The target is Elongin-A from Bryopsida.

Target sequence: MVVSLLEFCVRSAIDNLQYLSDVGETDIQLLKRILPHCNADQLNHIETSTKGRDLSPITDELWRKCYGRRFGEDAVEMVKERMSSRKCKFKWRQLYQAKVREQDEIQRKGVNRLRELYKEQNSRKFRSIRYSTPKC

Starting binder sequence: SSDEEEDEEYARELREILKILIKMAKQKGNKRLARKLERVLKSKNVGKVDPKKFQKILQGFKNGDDDDDDD

This is the structural model for those sequences.
């Protein structure tokens, strides 16, 4: 009903997350109210900018949510199962960033392959125009 | 009393979020906003600041959309 001044301040921070960087020694309970609204780029910037403090106790779950939003909840469950079966633990920030790099590489290879096929198709059309009547 | 303890906790939390907002204003490059927020942070009765006045201060975060929300 009555919105407190504190709630206005928290909302303002949430609405302007692009300006959030070093959170210093900010109380963990406040960070728990603000950081869940970050996208992956904002979360990475905040963690990179905040020197001398490990934010992973707060952010690891948020990175898992980022992973699920971008790659699907099925992918999250597959990663959890692999970590459990292999008895290893990785931070979700690391898993997220590795998955992004993997997908960027796959996409880059796909674009290059299409570009190569397009160049080959154009070469054949150019030859056909010079030496024979085009099909259409 | 219980009420006084809650008021002190509220003021402490409010000071914490104000420190965040000040850093954000500096990151945005809005020195005027940062100074306004710093004055509020330094006030003795931060929890008793007029919400309407403070809400207008926070509108300084709207970049390029300098709307007249007055009035």
């Amino acid at each position: 009903m009555v919105v407190s001044l504190l709630e206005f301040c928290v909302r303002s921070a949430i609405d302007n997350l692009q300006y959030l960087s070093d959170v210093g020694e900010t109380d963990i309970q406040l960070l728990k109210r603000i950081l869940p609204h970050c996208n992956a780029d904002q979360l990475n910037h905040i963690e990179t900018s905040t020197k001398g403090r490990d934010l992973s106790p707060i952010t690891d779950e948020l990175w898992r949510k980022c992973y699920g939003r971008r790659f699907g909840e099925d992918a999250v469950e597959m990663v959890k199962e692999r970590m459990s079966s292999r008895k290893c633990k990785f931070k979700w920030r690391q898993l997220y960033q590795a998955k992004v790099r993997e997908q960027d590489e796959i996409q880059r290879k796909g674009v290059n392959r299409l570009r190569e096929l397009y160049k080959e198709q154009n070469s054949r059309k150019f030859r056909s125009i010079r030496y024979s009547t085009p099909k259409c | 009393s219980s009420d006084e303890e809650e008021d002190e906790e509220y003021a402490r939390e409010l000071r914490e979020i104000l420190k965040i907002l000040i850093k954000m204003a500096k990151q945005k490059g809005n020195k005027r906003l940062a100074r306004k927020l710093e004055r509020v942070l330094k006030s003795k009765n931060v929890g008793k600041v007029d919400p309407k006045k403070f809400q207008k201060i926070l509108q300084g975060f709207k970049n390029g959309d300098d709307d007249d929300d007055d009035d």

Every structure and binding outcome described here comes from prediction, and none has been measured.

## Mutant 1: K28M/Q55D

Binder K28, in helix 1, rests against target Y19, while Q55, in helix 3, touches target F8. The mutant ranks about level with the parent, which is retained. Both new side chains keep the same aromatic partners, suggesting that neither contact depends on a particular charge.

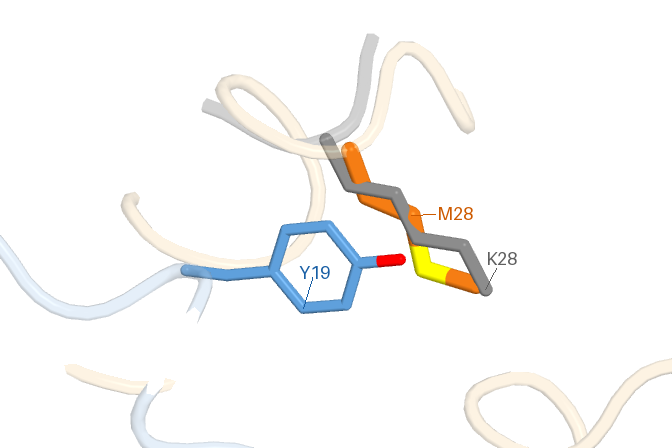
K28M beside target Y19, with the old side chain in gray, the new one in orange and target residues in blue. In every panel, a dashed line is a polar contact in that particular model; a bond that most other predictions lack is treated as absent in the text.

## Mutant 2: P51S/Q55M

In binder helix 3, P51 has no consistent partner and Q55 meets target F8. No change in affinity is expected, so the parent stays. S51 also lacks a steady contact, and M55 still meets F8. A more hydrophobic side chain seems to add little there.

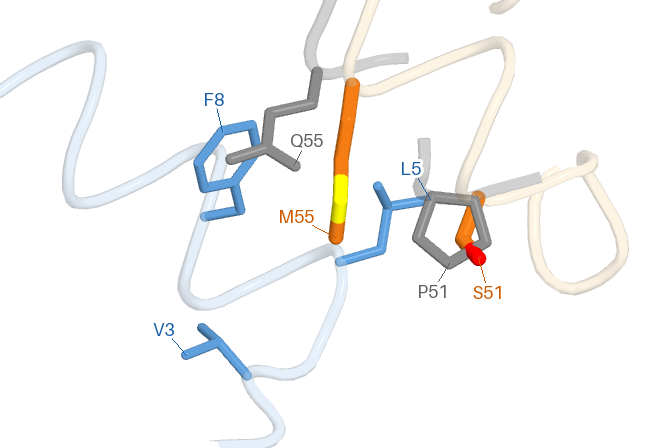
Q55M and P51S with target V3, L5 and F8.

## Mutant 3: Y10M/F61H

Binder Y10, in helix 1, leans on target L6 and hydrogen-bonds to the backbone of L5 and L6. F61, in helix 3, touches target N16. This pair underperforms in silico and is dropped. M10 still reaches L6 but has no hydroxyl for the backbone bonds, and H61 loses hold of N16. Either loss could explain the decline.

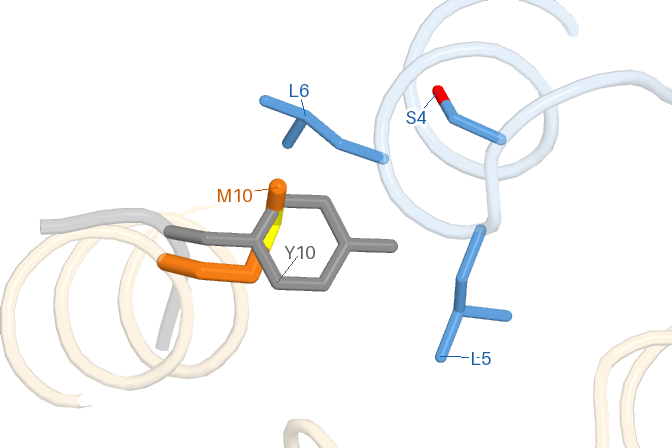
Y10M with target S4, L5 and L6.

## Mutant 4: I17V/K28A

Binder I17 sits in helix 1 against target L6, C9 and V10, and K28 touches target Y19. By the model, the mutant is about as likely to bind as the parent, which remains. V17 trades L6 for target L30, and even the short A28 reaches Y19. Slightly smaller hydrophobic groups apparently suffice at 17.

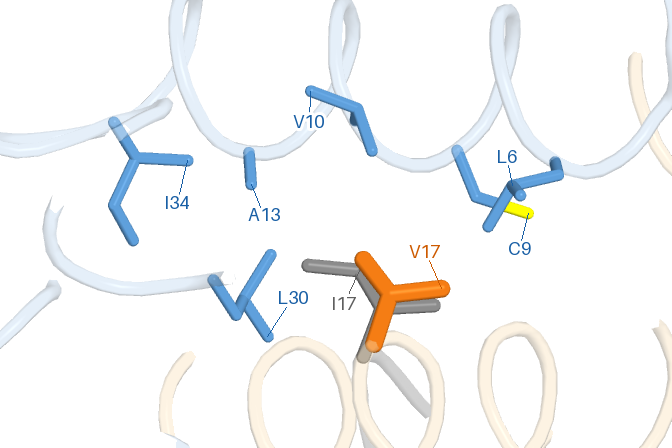
I17V among target L6, C9, V10, A13, L30 and I34.

## Mutant 5: P51L/F61W

Both edits fall in binder helix 3, where P51 has no regular contact and F61 meets target N16. The ranking hardly moves, and the parent is kept. L51 reaches target L5, while W61 preserves the N16 contact and hydrogen-bonds to target S12. These additions bring no evident gain, but a large aromatic ring appears acceptable at 61.

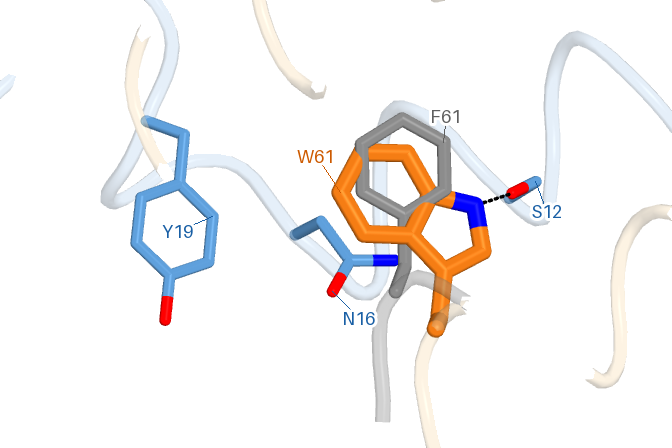
F61W with target S12, N16 and Y19.

## Mutant 6: I17F/F61I

The parent's I17 contacts target L6, C9 and V10, and its F61 contacts N16. Together the edits are expected to reduce affinity, and they are discarded. F17 extends to target A13, L30 and I34, whereas I61 has no steady partner. The ring at 17 may crowd the interface, or the lost N16 contact may matter, as it may in mutant 3.

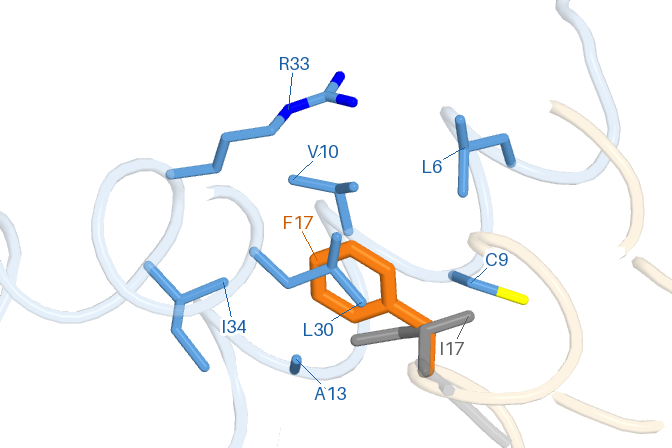
I17F among target L6, C9, V10, A13, L30, R33 and I34.

## Mutant 7: E13R/L14V

In binder helix 1, E13 lies against target L6 and L14 against L5. The mutant performs much like the parent in silico and is not adopted. R13 forms a salt bridge with target D27, and V14 touches L5 and L6. However, binder E9 now sits near the similarly charged D27 and binder I17 loses L6, which may offset the new bridge.

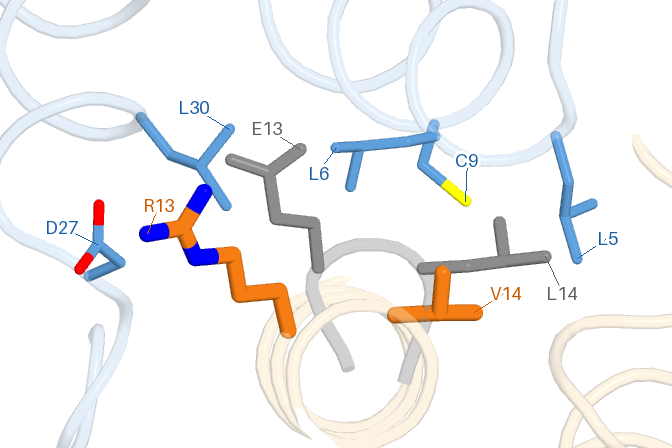
E13R and L14V with target L5, L6, C9, D27 and L30.

## Mutant 8: K28R/V49I

Binder K28 touches target Y19, and V49, in a loop, only grazes target L5. These edits are expected neither to help nor to hurt, leaving the parent in place. R28 keeps Y19 and I49 remains marginal, as suits two conservative replacements.

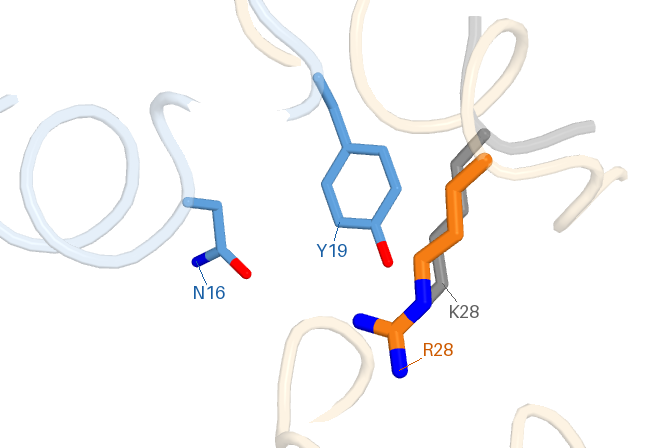
K28R with target N16 and Y19.

## Mutant 9: L21F/Q27K

Binder L21, in helix 1, fits against target C9, S12 and A13, while Q27 meets Y19. The mutant ranks worse and is set aside. F21 keeps the same neighbors, and K27 adds a hydrogen bond to target H45. Yet binder Y10 loses its bond to the L6 backbone, and I17 loses L6 and V10. The bulkier ring may be displacing the helix, though the edits are not tested separately.

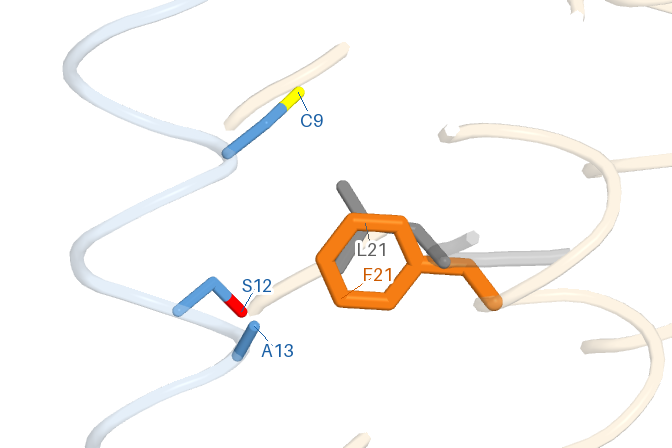
L21F against target C9, S12 and A13.

## Mutant 10: M24E/V49M

Binder M24, in helix 1, spans target A13, N16, Y19 and L20, while V49 skims L5. Predicted affinity is essentially unchanged, so the parent stands. E24 keeps all of methionine's partners, perhaps through the nonpolar stem of its side chain. M49 makes no lasting contact, suggesting that this loop position contributes little.

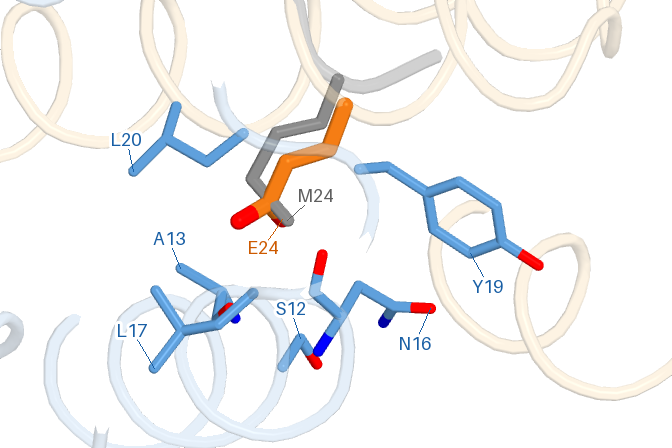
M24E with target S12, A13, N16, L17, Y19 and L20.

## Mutant 11: E16D/I20V

In binder helix 1, E16 brushes target T26, D27 and L30, and I20 rests on T26. Shortening both gives a similar ranking, and neither edit is kept. V20 still reaches T26. D16 lies near the negative D27, but any repulsion seems too mild to register.

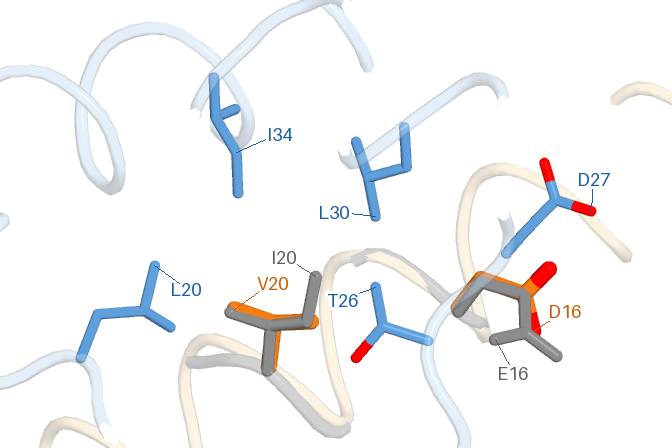
E16D and I20V with target L20, T26, D27, L30 and I34.

## Mutant 12: Q27R/K28Q

Binder Q27 and K28, neighbors in helix 1, both touch target Y19. The mutant outperforms the parent in silico and becomes the new parent. R27 lies along target Y19, S21 and H45, hydrogen-bonding to H45 and to the backbone of Q18 and L20. Q28 simply keeps Y19.

Arginine's long reach and multiple donor groups suit a loop with exposed backbone carbonyls. Since earlier replacements at 28 make little apparent difference, R27 is the likelier source of the gain, although no mutant isolates it.

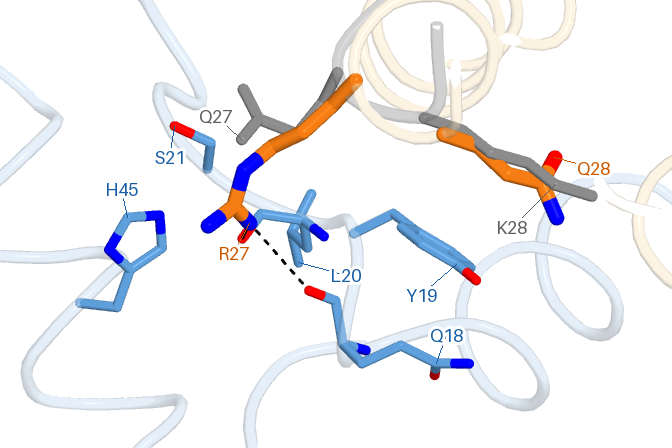
Q27R and K28Q with target Q18, Y19, L20, S21 and H45.

## Mutant 13: M24P/D50N

Binder M24 contacts target A13, N16, Y19 and L20, while the loop residue D50 has no stable partner. By the model, this mutant is far less likely to bind, and it is rejected. P24 loses A13 and N16, binder E13 and I17 lose target L6, and N50 stays unengaged. Proline lacks the backbone NH that a helix needs, so distortion of helix 1 is a plausible cause, especially as glutamate is tolerated here.

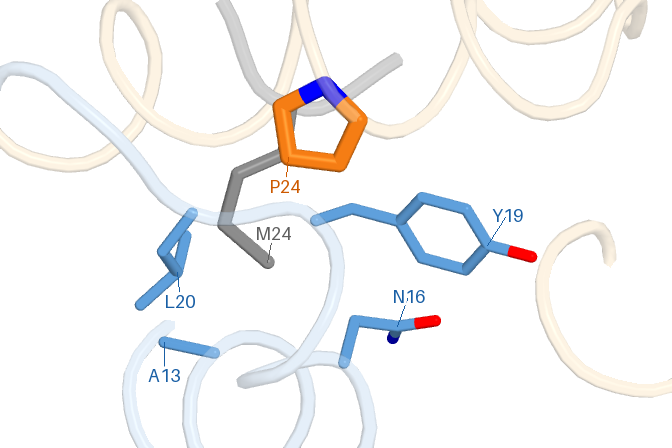
M24P with target A13, N16, Y19 and L20.

## Mutant 14: I20L/K26R

In binder helix 1, I20 touches target T26 and K26 makes no steady contact. The mutant ranks alongside the parent, which is retained. The new leucine shifts to target L20 and V23, while R26 finds no partner. Binder K23 loses a salt bridge with target D22, and R27 loses its bond to the target L20 backbone, possibly canceling any benefit.

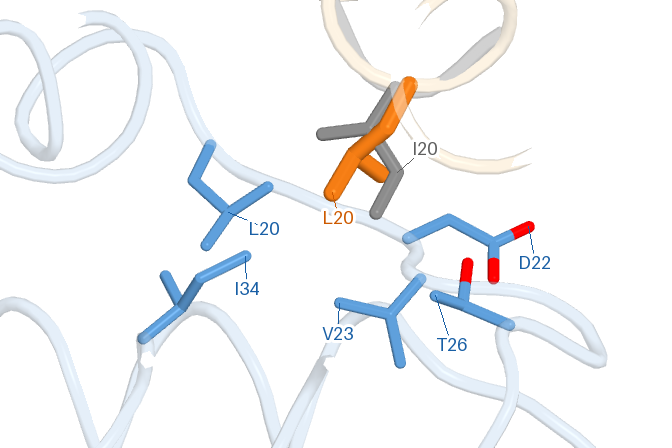
I20L with target L20, D22, V23, T26 and I34.

## Mutant 15: E13L/F54L

Binder E13 touches target L6 and lies near the negatively charged D27. F54, in helix 3, contacts target L5 and C9. The pair is expected to enhance affinity, and both edits pass into the new parent. L13 nestles against L6, D27 and L30, while L54 keeps only L5. Binder R12 gains a salt bridge with D27, although E9 and E16 also approach that acid.

Leucine probably suits the hydrophobic surface of L6 and L30 better than glutamate does. Removing the negative charge may not be enough, since mutant 7 does so without a gain. A contribution from F54L cannot be excluded.

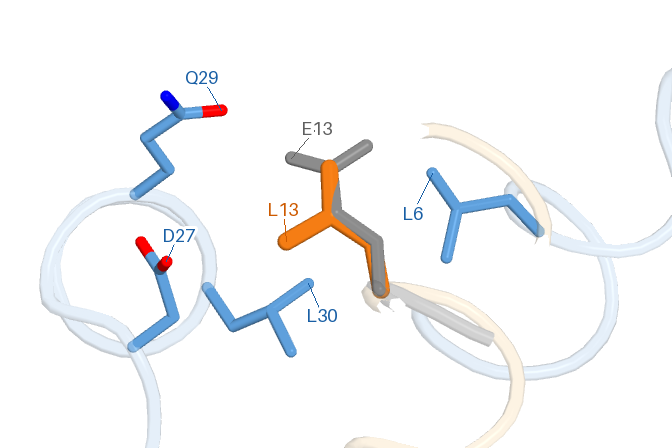
E13L with target L6, D27, Q29 and L30.

## Mutant 16: I20L/Q28A

The parent's I20 meets target T26, and its Q28 meets Y19. The mutant and parent are about equally likely to bind, by the model, so the parent stays. Leucine again moves to target L20 and V23, and A28 retains Y19, which binder F61 now also touches. Both positions seem permissive.

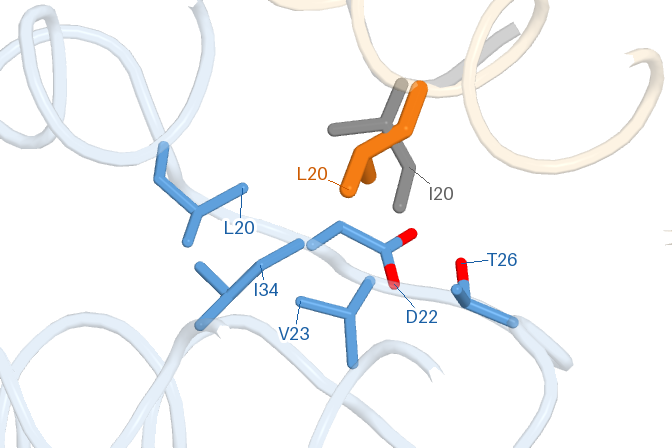
I20L with target L20, D22, V23, T26 and I34.

## Mutant 17: L21Q/L58Y

Binder L21 contacts target C9, S12 and A13, and L58, from helix 3, contacts F8, C9 and S12. These edits are expected to hurt greatly and are not kept. Q21 hydrogen-bonds to S12 and the C9 backbone, but leucine's nonpolar contacts disappear. Y58 keeps F8 and S12 while losing C9. The likely cost is poorer hydrophobic packing around C9, though the blame cannot be divided between the edits.

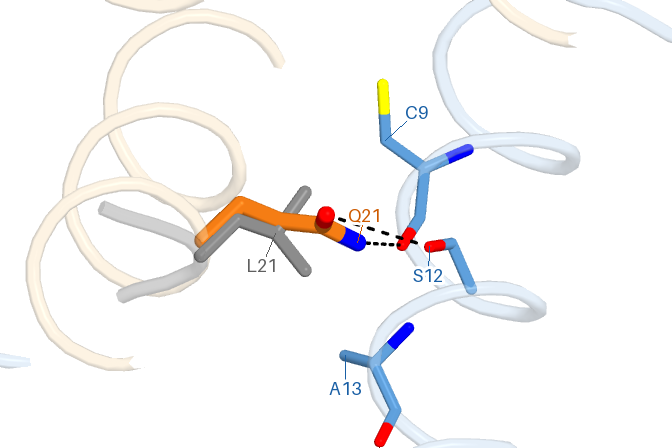
L21Q against target C9, S12 and A13.

## The final design

The best design is mutant 15, which carries E13L/Q27R/K28Q/F54L. It ranks better than the starting binder, and its interface is predicted with confidence.

Final binder sequence: SSDEEEDEEYARLLREILKILIKMAKRQGNKRLARKLERVLKSKNVGKVDPKKLQKILQGFKNGDDDDDDD

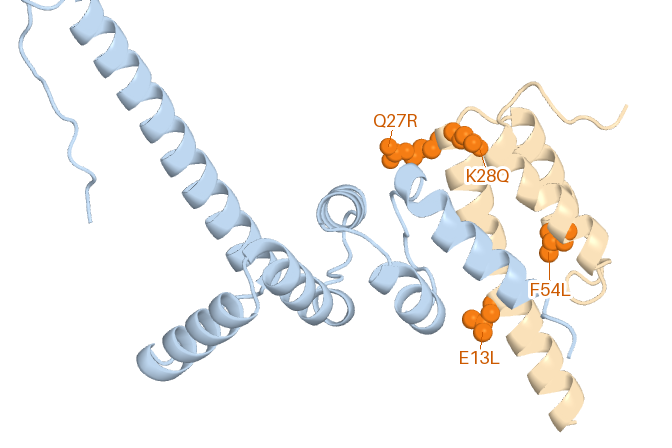
The final complex, with the target in pale blue, the binder in pale orange and side chains that differ from the start as orange spheres.

## What the target wants

The predictions favor aliphatic side chains along the target helix that runs through L5, L6, F8, C9, V10, S12 and A13. Binder L13, L14, I17 and L21 supply them from helix 1, and L54 and L58 from helix 3. Leucine is favored at 21 and 58, and isoleucine or valine at 17.

Around this core, the preferred designs have tyrosine at 10 to bond with the backbone of target L5 and L6, and arginine at 27 to reach target H45 and the nearby Y19 region. Methionine or glutamate at 24 spans target A13 to L20, and phenylalanine or tryptophan at 61 covers target N16. Binder positions 20, 28, 49, 51 and 55 tolerate the replacements tried.

The predictions argue against proline at 24, a polar or bulky residue at 21, aromatic rings at 17 or 58, and giving up the large rings at 10 and 61. Each warning comes from paired edits, so individual effects remain uncertain. An added contact or hydrogen bond is not enough by itself: the favored designs extend the interface while keeping its hydrophobic core largely intact.